Student: The target is methylated-DNA--protein-cysteine methyltransferase from Candidatus Cloacimonadota.

Target sequence: MPSKTQSIYYRKDSLALRIRIAGEDVVEIEFVQPQDPQIDLGTKHPYLNQIDDYISGKSKCLELPYMLETTPFRAKVYEVTRNIPYGETLSYGEVAAKAGSPKAARAVGAAMAANPLPLIIPCHRVVGADGKLTGFGGGLNIKEMLLKLEGNR

Starting minibinder: SVTEEQFELVRRNARYFVQVLRDELIWLRSQGLIDEEYRRLLRIRRKLRRDPESISREEATVIYKAYRDLYFG

The two are predicted to dock like this:
């Protein structure tokens, strides 16, 4: 990771995020506990306005510049995931097939759980067969909340 | 159990299989499957990372199964 980065924080209700930025690029988003003493809401940043618009339901778009270094397999998986429309979902197997590795549903699940850029890469839109919620790094409560926000639940 | 070729593949490519085990552990955790098998995988991953030549055939079988489960399920 770049040696010089900035962390900014977002919190609304039960959702709290640490967003790490190098230059103009978001390089990591992490779900944190809302009571985490490291949260510092004093820093203003235009990206927080976009995040708040999305979380509040005011916008269906979240377009932040980002930098992602990952494996070739995960790059394909995350690109498929980025293209899942707001309010829609794909199964792990469907993502695997679209990424060119149709038998790799479990590896897609691991990729979703390890997603370094949740929201930008909307891993909450990847669900188990029959719509069951698994494989989400932010916890299933947050995944359910995001799907409900998007009108899928 | 693994073939001799698979056994040597695991030992010669320890860095790759350490990442395979990381991904299997991530997946198991995401499913709430944090049991003795999960802890066994943690120990095998640590051992593989520290001393690939110490990996037994039984441990390599577990490693190779994780690889198959992830990518060839």
């Amino acid at each position: 990771m770049p040696s010089k980065t900035q962390s900014i924080y977002y919190r609304k209700d039960s959702l709290a995020l640490r967003i790490r930025i190098a230059g103009e690029d978001v390089v990591e988003i992490e779900f944190v506990q809302p009571q985490d003493p490291q949260i510092d809401l004093g820093t203003k940043h235009p990206y927080l306005n976009q995040i708040d618009d999305y979380i509040s339901g005011k916008s269906k778009c979240l377009e932040l510049p980002y930098m992602l270094e990952t494996t070739p397999f995960r790059a394909k998986v995350y690109e498929v995931t980025r293209n899942i429309p707001y309010g829609e979902t794909l199964s792990y197997g469907e993502v695997a097939a679209k990424a060119g590795s149709p038998k790799a549903a479990r590896a897609v699940g691991a990729a979703m759980a390890a997603n370094p850029l949740p929201l930008i890469i909307p891993c909450h839109r990847v669900v188990g067969a029959d719509g069951k919620l698994t494989g989400f790094g932010g916890g299933l409560n947050i995944k359910e909340m995001l799907l409900k926000l998007e009108g899928n639940r | 159990s693994v073939t001799e070729e698979q056994f040597e593949l695991v030992r010669r490519n320890a860095r790759y299989f350490v990442q395979v085990l990381r991904d299997e552990l991530i997946w198991l955790r995401s499913q709430g499957l944090i049991d003795e098998e999960y802890r066994r995988l943690l120990r095998i991953r640590r051992k593989l990372r520290r001393d690939p030549e110490s990996i037994s055939r039984e441990e390599a079988t577990v490693i190779y199964k994780a690889y198959r489960d992830l990518y060839f399920g």

Tutor: Every structure and binding effect here is computed, and none is measured.

Student: The first trial is Ser30Gln, where the binder's serine grazes the target's Ala113 and Gly135. Does it match, exceed or fall short of the starting design?

Tutor: Its predicted binding falls short. Gln30 packs against both residues, but a polar amide may suit that small, largely nonpolar patch poorly. The starting design stays as the parent, our best so far.

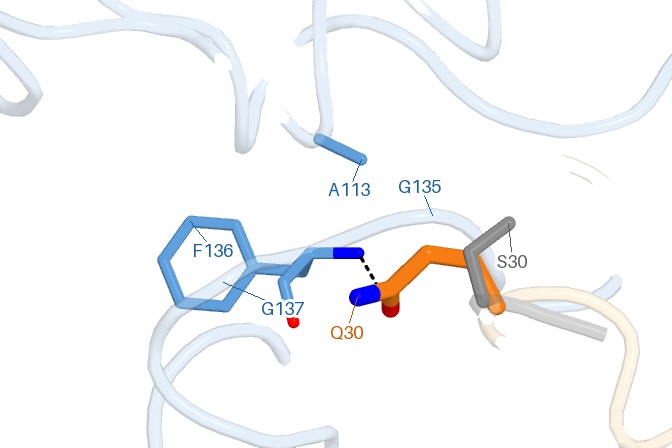
Ser30Gln near the target's Ala113 and Gly135, with the old side chain gray, the new one orange and target residues blue. Only one of the repeated predictions is pictured each time, with dashes for its possible hydrogen bonds; only those that persist from model to model count as bonds in the text.

Student: The binder's Asp23 forms a salt bridge with the target's Arg74 and rests on its Ala110. Does Asp23Trp hold the target more firmly?

Tutor: No, far less firmly in the model, which finds no reliable pose. The salt bridge is given up, and tryptophan is probably too bulky here.

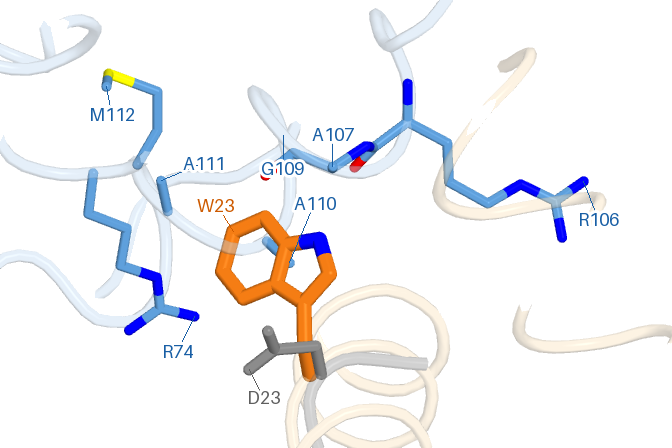
Asp23Trp overlaid on the parent's pose, near the target's Arg74 and Ala110.

Student: I only want mutations that improve binding. Does Phe72Glu qualify? That binder loop residue just brushes the target's Lys103.

Tutor: It qualifies: predicted binding rises, making this the parent. Glu72 also only brushes Lys103, so contacts don't explain the gain, though a negative charge near lysine may help.

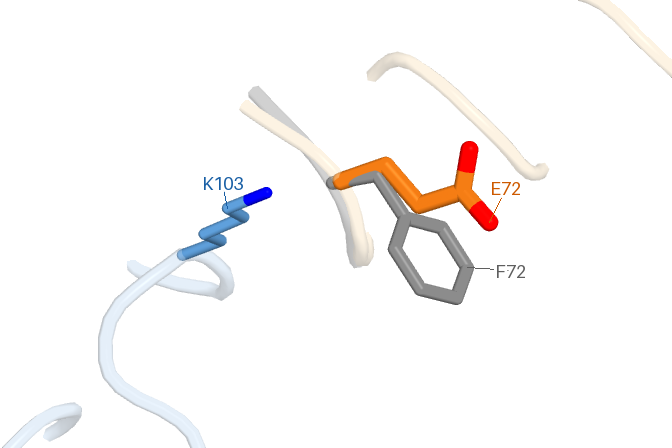
Phe72Glu beside the target's Lys103.

Student: Next come Asp69Pro and Glu72Met. Asp69 packs and forms a salt bridge with the target's Arg106, while Glu72 skims its Lys103. How does the pair compare?

Tutor: It falls far short in the prediction, with no dependable pose. Two negative charges go, and proline may distort helix 4, but their effects can't be separated.

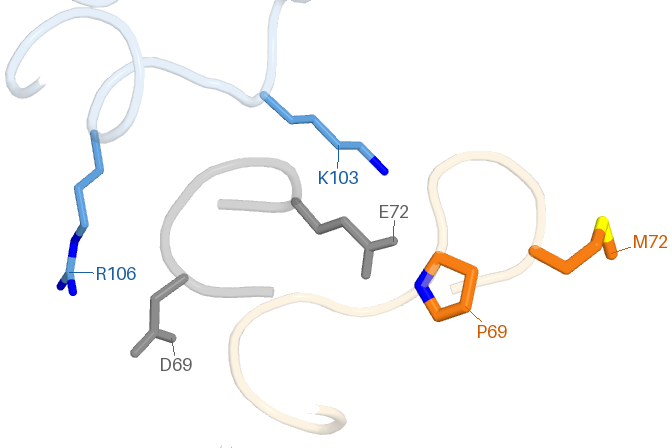
Asp69Pro and Glu72Met overlaid on the parent's pose, near the target's Lys103 and Arg106.

Student: Is the grip firmer with Arg22Ala, Ser30Gly, Tyr71His and Gly73Ala? On the target, Arg22 lies near the like-charged Arg74, Ser30 grazes Ala113 and Gly135, Tyr71 packs on Phe73 and Ala107, and Gly73 makes a backbone hydrogen bond with Lys103.

Tutor: No, it is predicted to be far weaker, and the placement is uncertain. Histidine offers less nonpolar surface and glycine may loosen helix 2, but no single mutation can be blamed.

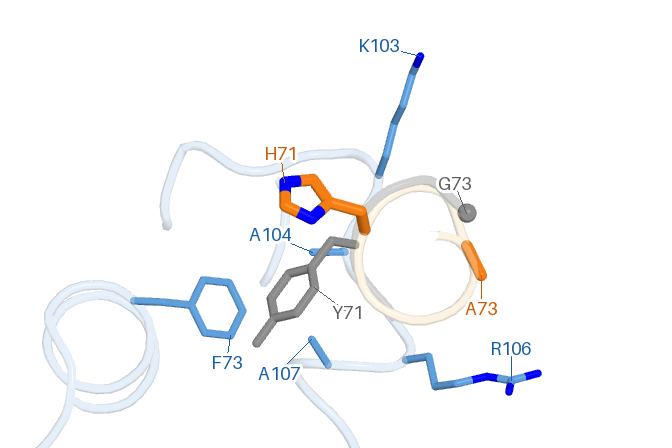
Tyr71His and Gly73Ala overlaid on the parent's pose, near the target's Phe73, Lys103 and Ala107.

Student: Do Trp27Met, Ser30Gln, Tyr71Ile and Glu72Arg together qualify as an improvement? Trp27 lies against the target's Arg106, Gly109 and Ala110, and the other three sit as before.

Tutor: They don't; computed binding drops sharply, and no convincing pose emerges. Losing two aromatic rings and putting arginine near the target's Lys103 could both contribute.

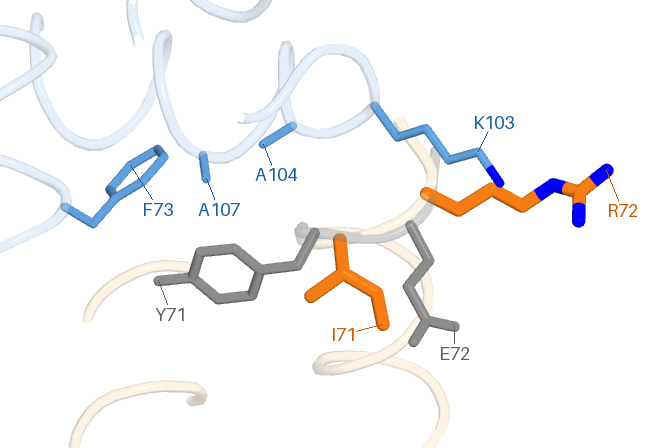
Tyr71Ile and Glu72Arg overlaid on the parent's pose, near the target's Phe73, Lys103 and Ala107.

Student: Where do Arg22Glu and Ser30Met stand against the parent? Arg22 is still close to the target's Arg74, and Ser30 hardly reaches its Ala113 and Gly135.

Tutor: They exceed its predicted binding and are carried forward. Met30 packs on Ala113 and Gly135, while Glu22 has no stable contact. The binder's Asp23 gains packing on the target's Ala110, Trp27 loses it, and Ile26 leaves the target's Ala114. Relieved repulsion and a side chain greasier than glutamine are both plausible causes.

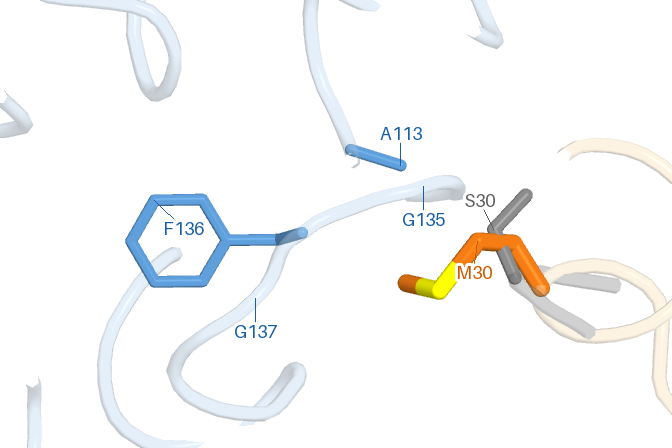
Ser30Met near the target's Ala113 and Gly135.

Student: Tyr71 packs on the target's Phe73 and Ala107. Does Tyr71Met bind more tightly?

Tutor: No, much less tightly, by the prediction. Met71 keeps Phe73 but trades Ala107 for the target's Ala104. In this parent, the ring may fill the space better.

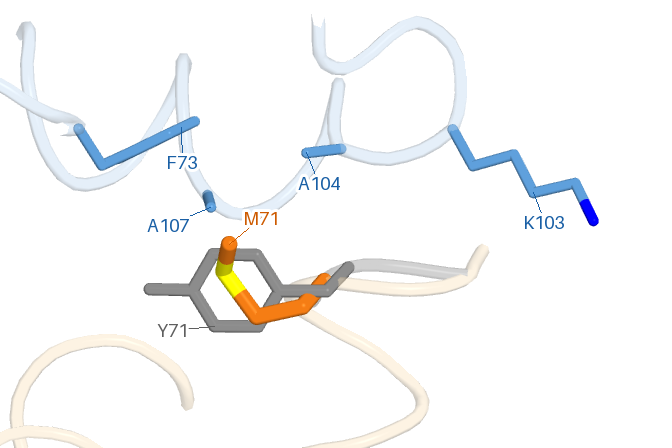
Tyr71Met among the target's Phe73, Ala104 and Ala107.

Student: Would Leu70Ala make the cut? Leu70 packs on the target's Arg106 and Ala107, and its backbone hydrogen-bonds to Ala107.

Tutor: It wouldn't; expected binding falls steeply, with no trustworthy pose. This parent seems to depend on the packing that leucine supplies.

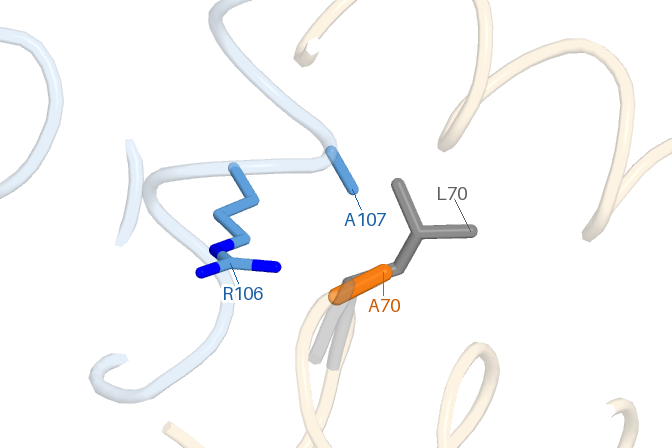
Leu70Ala beside the target's Arg106 and Ala107.

Student: Now Gln19Asp and Asp23Leu join Leu70Ala and Tyr71Met. Gln19 has no lasting contact, Asp23 meets the target's Arg74 and Ala110, Leu70 its Arg106 and Ala107, and Tyr71 its Phe73 and Ala107. Above the parent, level or below?

Tutor: Above it in predicted binding, so all four enter the new parent. Asp19 packs and hydrogen-bonds with the target's Thr71 and forms a salt bridge with its Arg74. Leu23 nestles against the target's Phe73, Arg74, Ala110 and Ala111. Ala70 keeps the backbone bond, and Met71 touches the target's Phe73 and Ala104. The binder's Glu22 now pairs with Arg74, and Glu24 packs on Arg106 as Asp69 loses its hold there.

Two of these mutations hurt alone, so context matters. Perhaps Asp19 and Glu22 take over the charge pairing, freeing position 23 for nonpolar packing that changes what fits at 70 and 71.

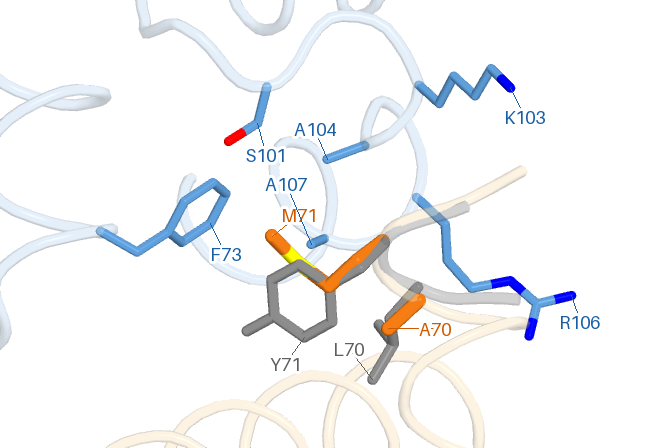
Leu70Ala and Tyr71Met near the target's Phe73, Ala104, Arg106 and Ala107.

Student: Do Glu24Ile and Ile26Leu give a firmer hold? Glu24 packs and forms a salt bridge with the target's Arg106, and Ile26 rests on its Ala110.

Tutor: No, the modelled hold is far weaker, without a credible pose. Isoleucine cannot pair with arginine, a likely cost, though the altered shape at 26 may matter too.

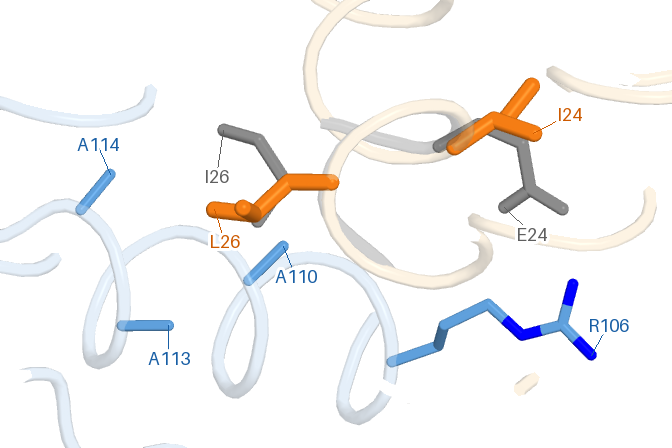
Glu24Ile and Ile26Leu overlaid on the parent's pose, near the target's Arg106 and Ala110.

Student: Do Leu23Val and Met71Phe earn a place? Leu23 touches the target's Phe73, Arg74, Ala110 and Ala111, and Met71 its Phe73 and Ala104.

Tutor: They don't; predicted binding goes far down. Val23 reaches only Ala107 and Ala110, and Phe71 packs on Phe73 and Ala107. The binder's Asp69 regains its salt bridge with Arg106, but Asp19 loses Thr71 and Arg74, suggesting that helix 2 sits differently.

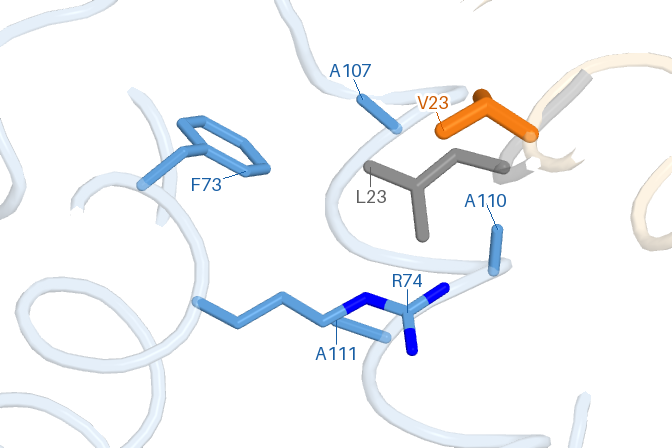
Leu23Val among the target's Phe73, Arg74, Ala107, Ala110 and Ala111.

Student: Suppose Met30Trp and Asp69Glu accompany Leu23Val and Met71Phe. Met30 packs on the target's Ala113 and Gly135, and Asp69 now only skims its Arg106. How does that measure up?

Tutor: Far short of the parent, as computed, with no settled pose. Tryptophan may crowd its patch, but the other pair already fares badly without it.

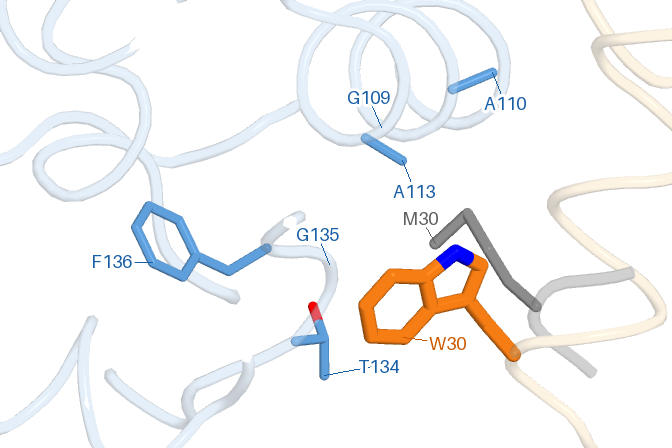
Met30Trp near the target's Ala113 and Gly135.

Student: Met71 lies against the target's Phe73 and Ala104. Does going back with Met71Tyr tighten binding?

Tutor: No, it is predicted to loosen it greatly. Tyr71 keeps both contacts and adds Ala107, but the binder loses Glu22's salt bridge, Glu24's packing on Arg106 and Ala70's backbone bond. The ring that suited the earlier parent seems to push this one out of position.

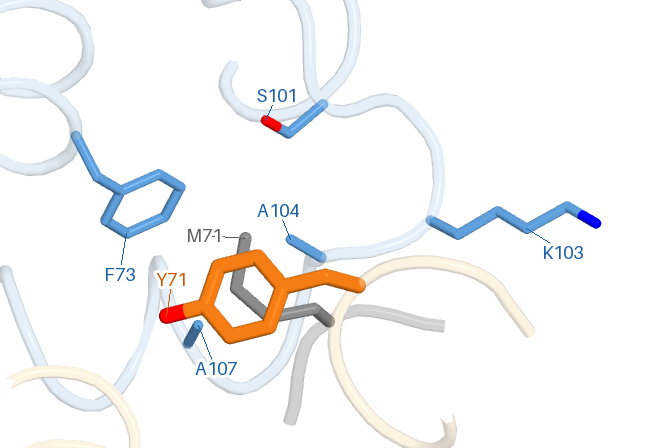
Met71Tyr among the target's Phe73, Ala104 and Ala107.

Student: Ala70 contributes a backbone hydrogen bond to the target's Ala107. Does Ala70Trp count as a gain?

Tutor: It doesn't; modelled binding plunges and the pose is unresolved. Such a large ring probably prevents the backbones from approaching closely.

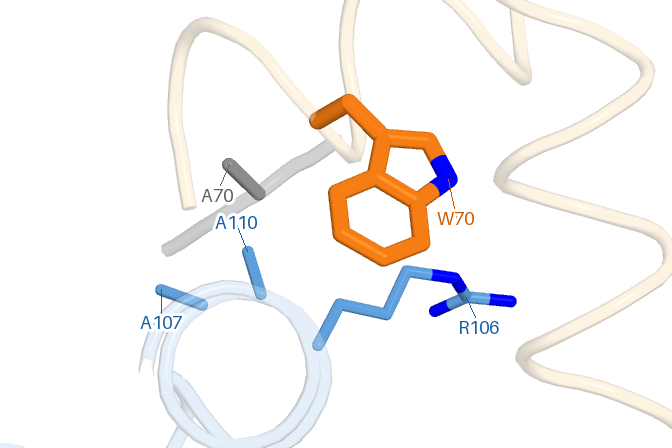
Ala70Trp near the target's Arg106, Ala107 and Ala110.

Student: What about Leu23Val alone, replacing the leucine that packs on the target's Phe73, Arg74, Ala110 and Ala111? Does it match, beat or trail the parent?

Tutor: It trails far behind in the prediction, with no reliable placement. Valine is also nonpolar, so leucine's longer reach and better fit to a helix likely matter.

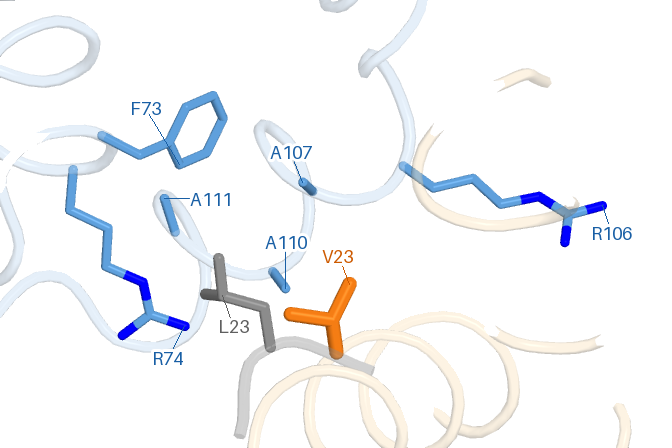
Leu23Val overlaid on the parent's pose, near the target's Phe73, Arg74, Ala110 and Ala111.

Student: Which design is best overall?

Tutor: The one carrying Gln19Asp, Arg22Glu, Asp23Leu, Ser30Met, Leu70Ala, Tyr71Met and Phe72Glu. It is predicted to bind far better than the starting design, with a confidently modelled interface.

Its sequence: SVTEEQFELVRRNARYFVDVLELELIWLRMQGLIDEEYRRLLRIRRKLRRDPESISREEATVIYKAYRDAMEG

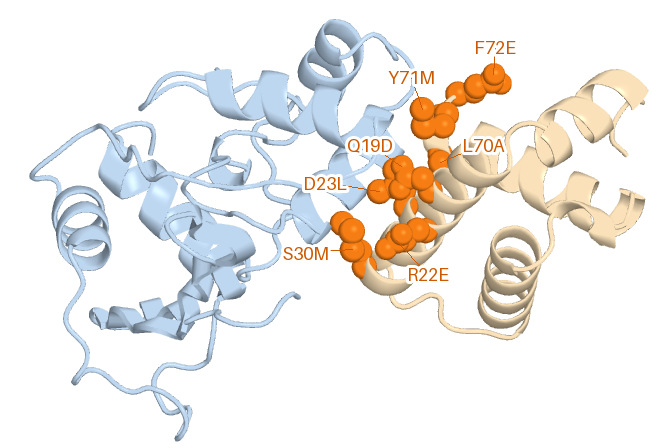
The final complex, with the target pale blue, the binder pale orange and side chains that differ from the start as orange spheres.

Student: So what does this target want from a binder?

Tutor: The predictions favor acidic side chains around a snug nonpolar center. The binder's Asp19 and Glu22 face the target's Arg74, Glu24 faces its Arg106, and Glu72 is favored over phenylalanine near its Lys103. At the center, Leu23 fits against the target's Phe73, Ala110 and Ala111, while Ile26, Trp27 and Met30 pack on its Ala110, Arg106 and Ala113 respectively.

The binder's Ala70 and Gly73 supply backbone hydrogen bonds. Positions 70 and 71 depend on their surroundings: leucine and tyrosine are favored before Asp19 and Leu23 arrive, while alanine and methionine suit the design that has them.

The predictions argue against tryptophan at 23 or 70, valine at 23, glutamine at 30 and, less certainly, positive charges near the target's arginines and lysine. An added contact is no gain if it costs the neighboring ones.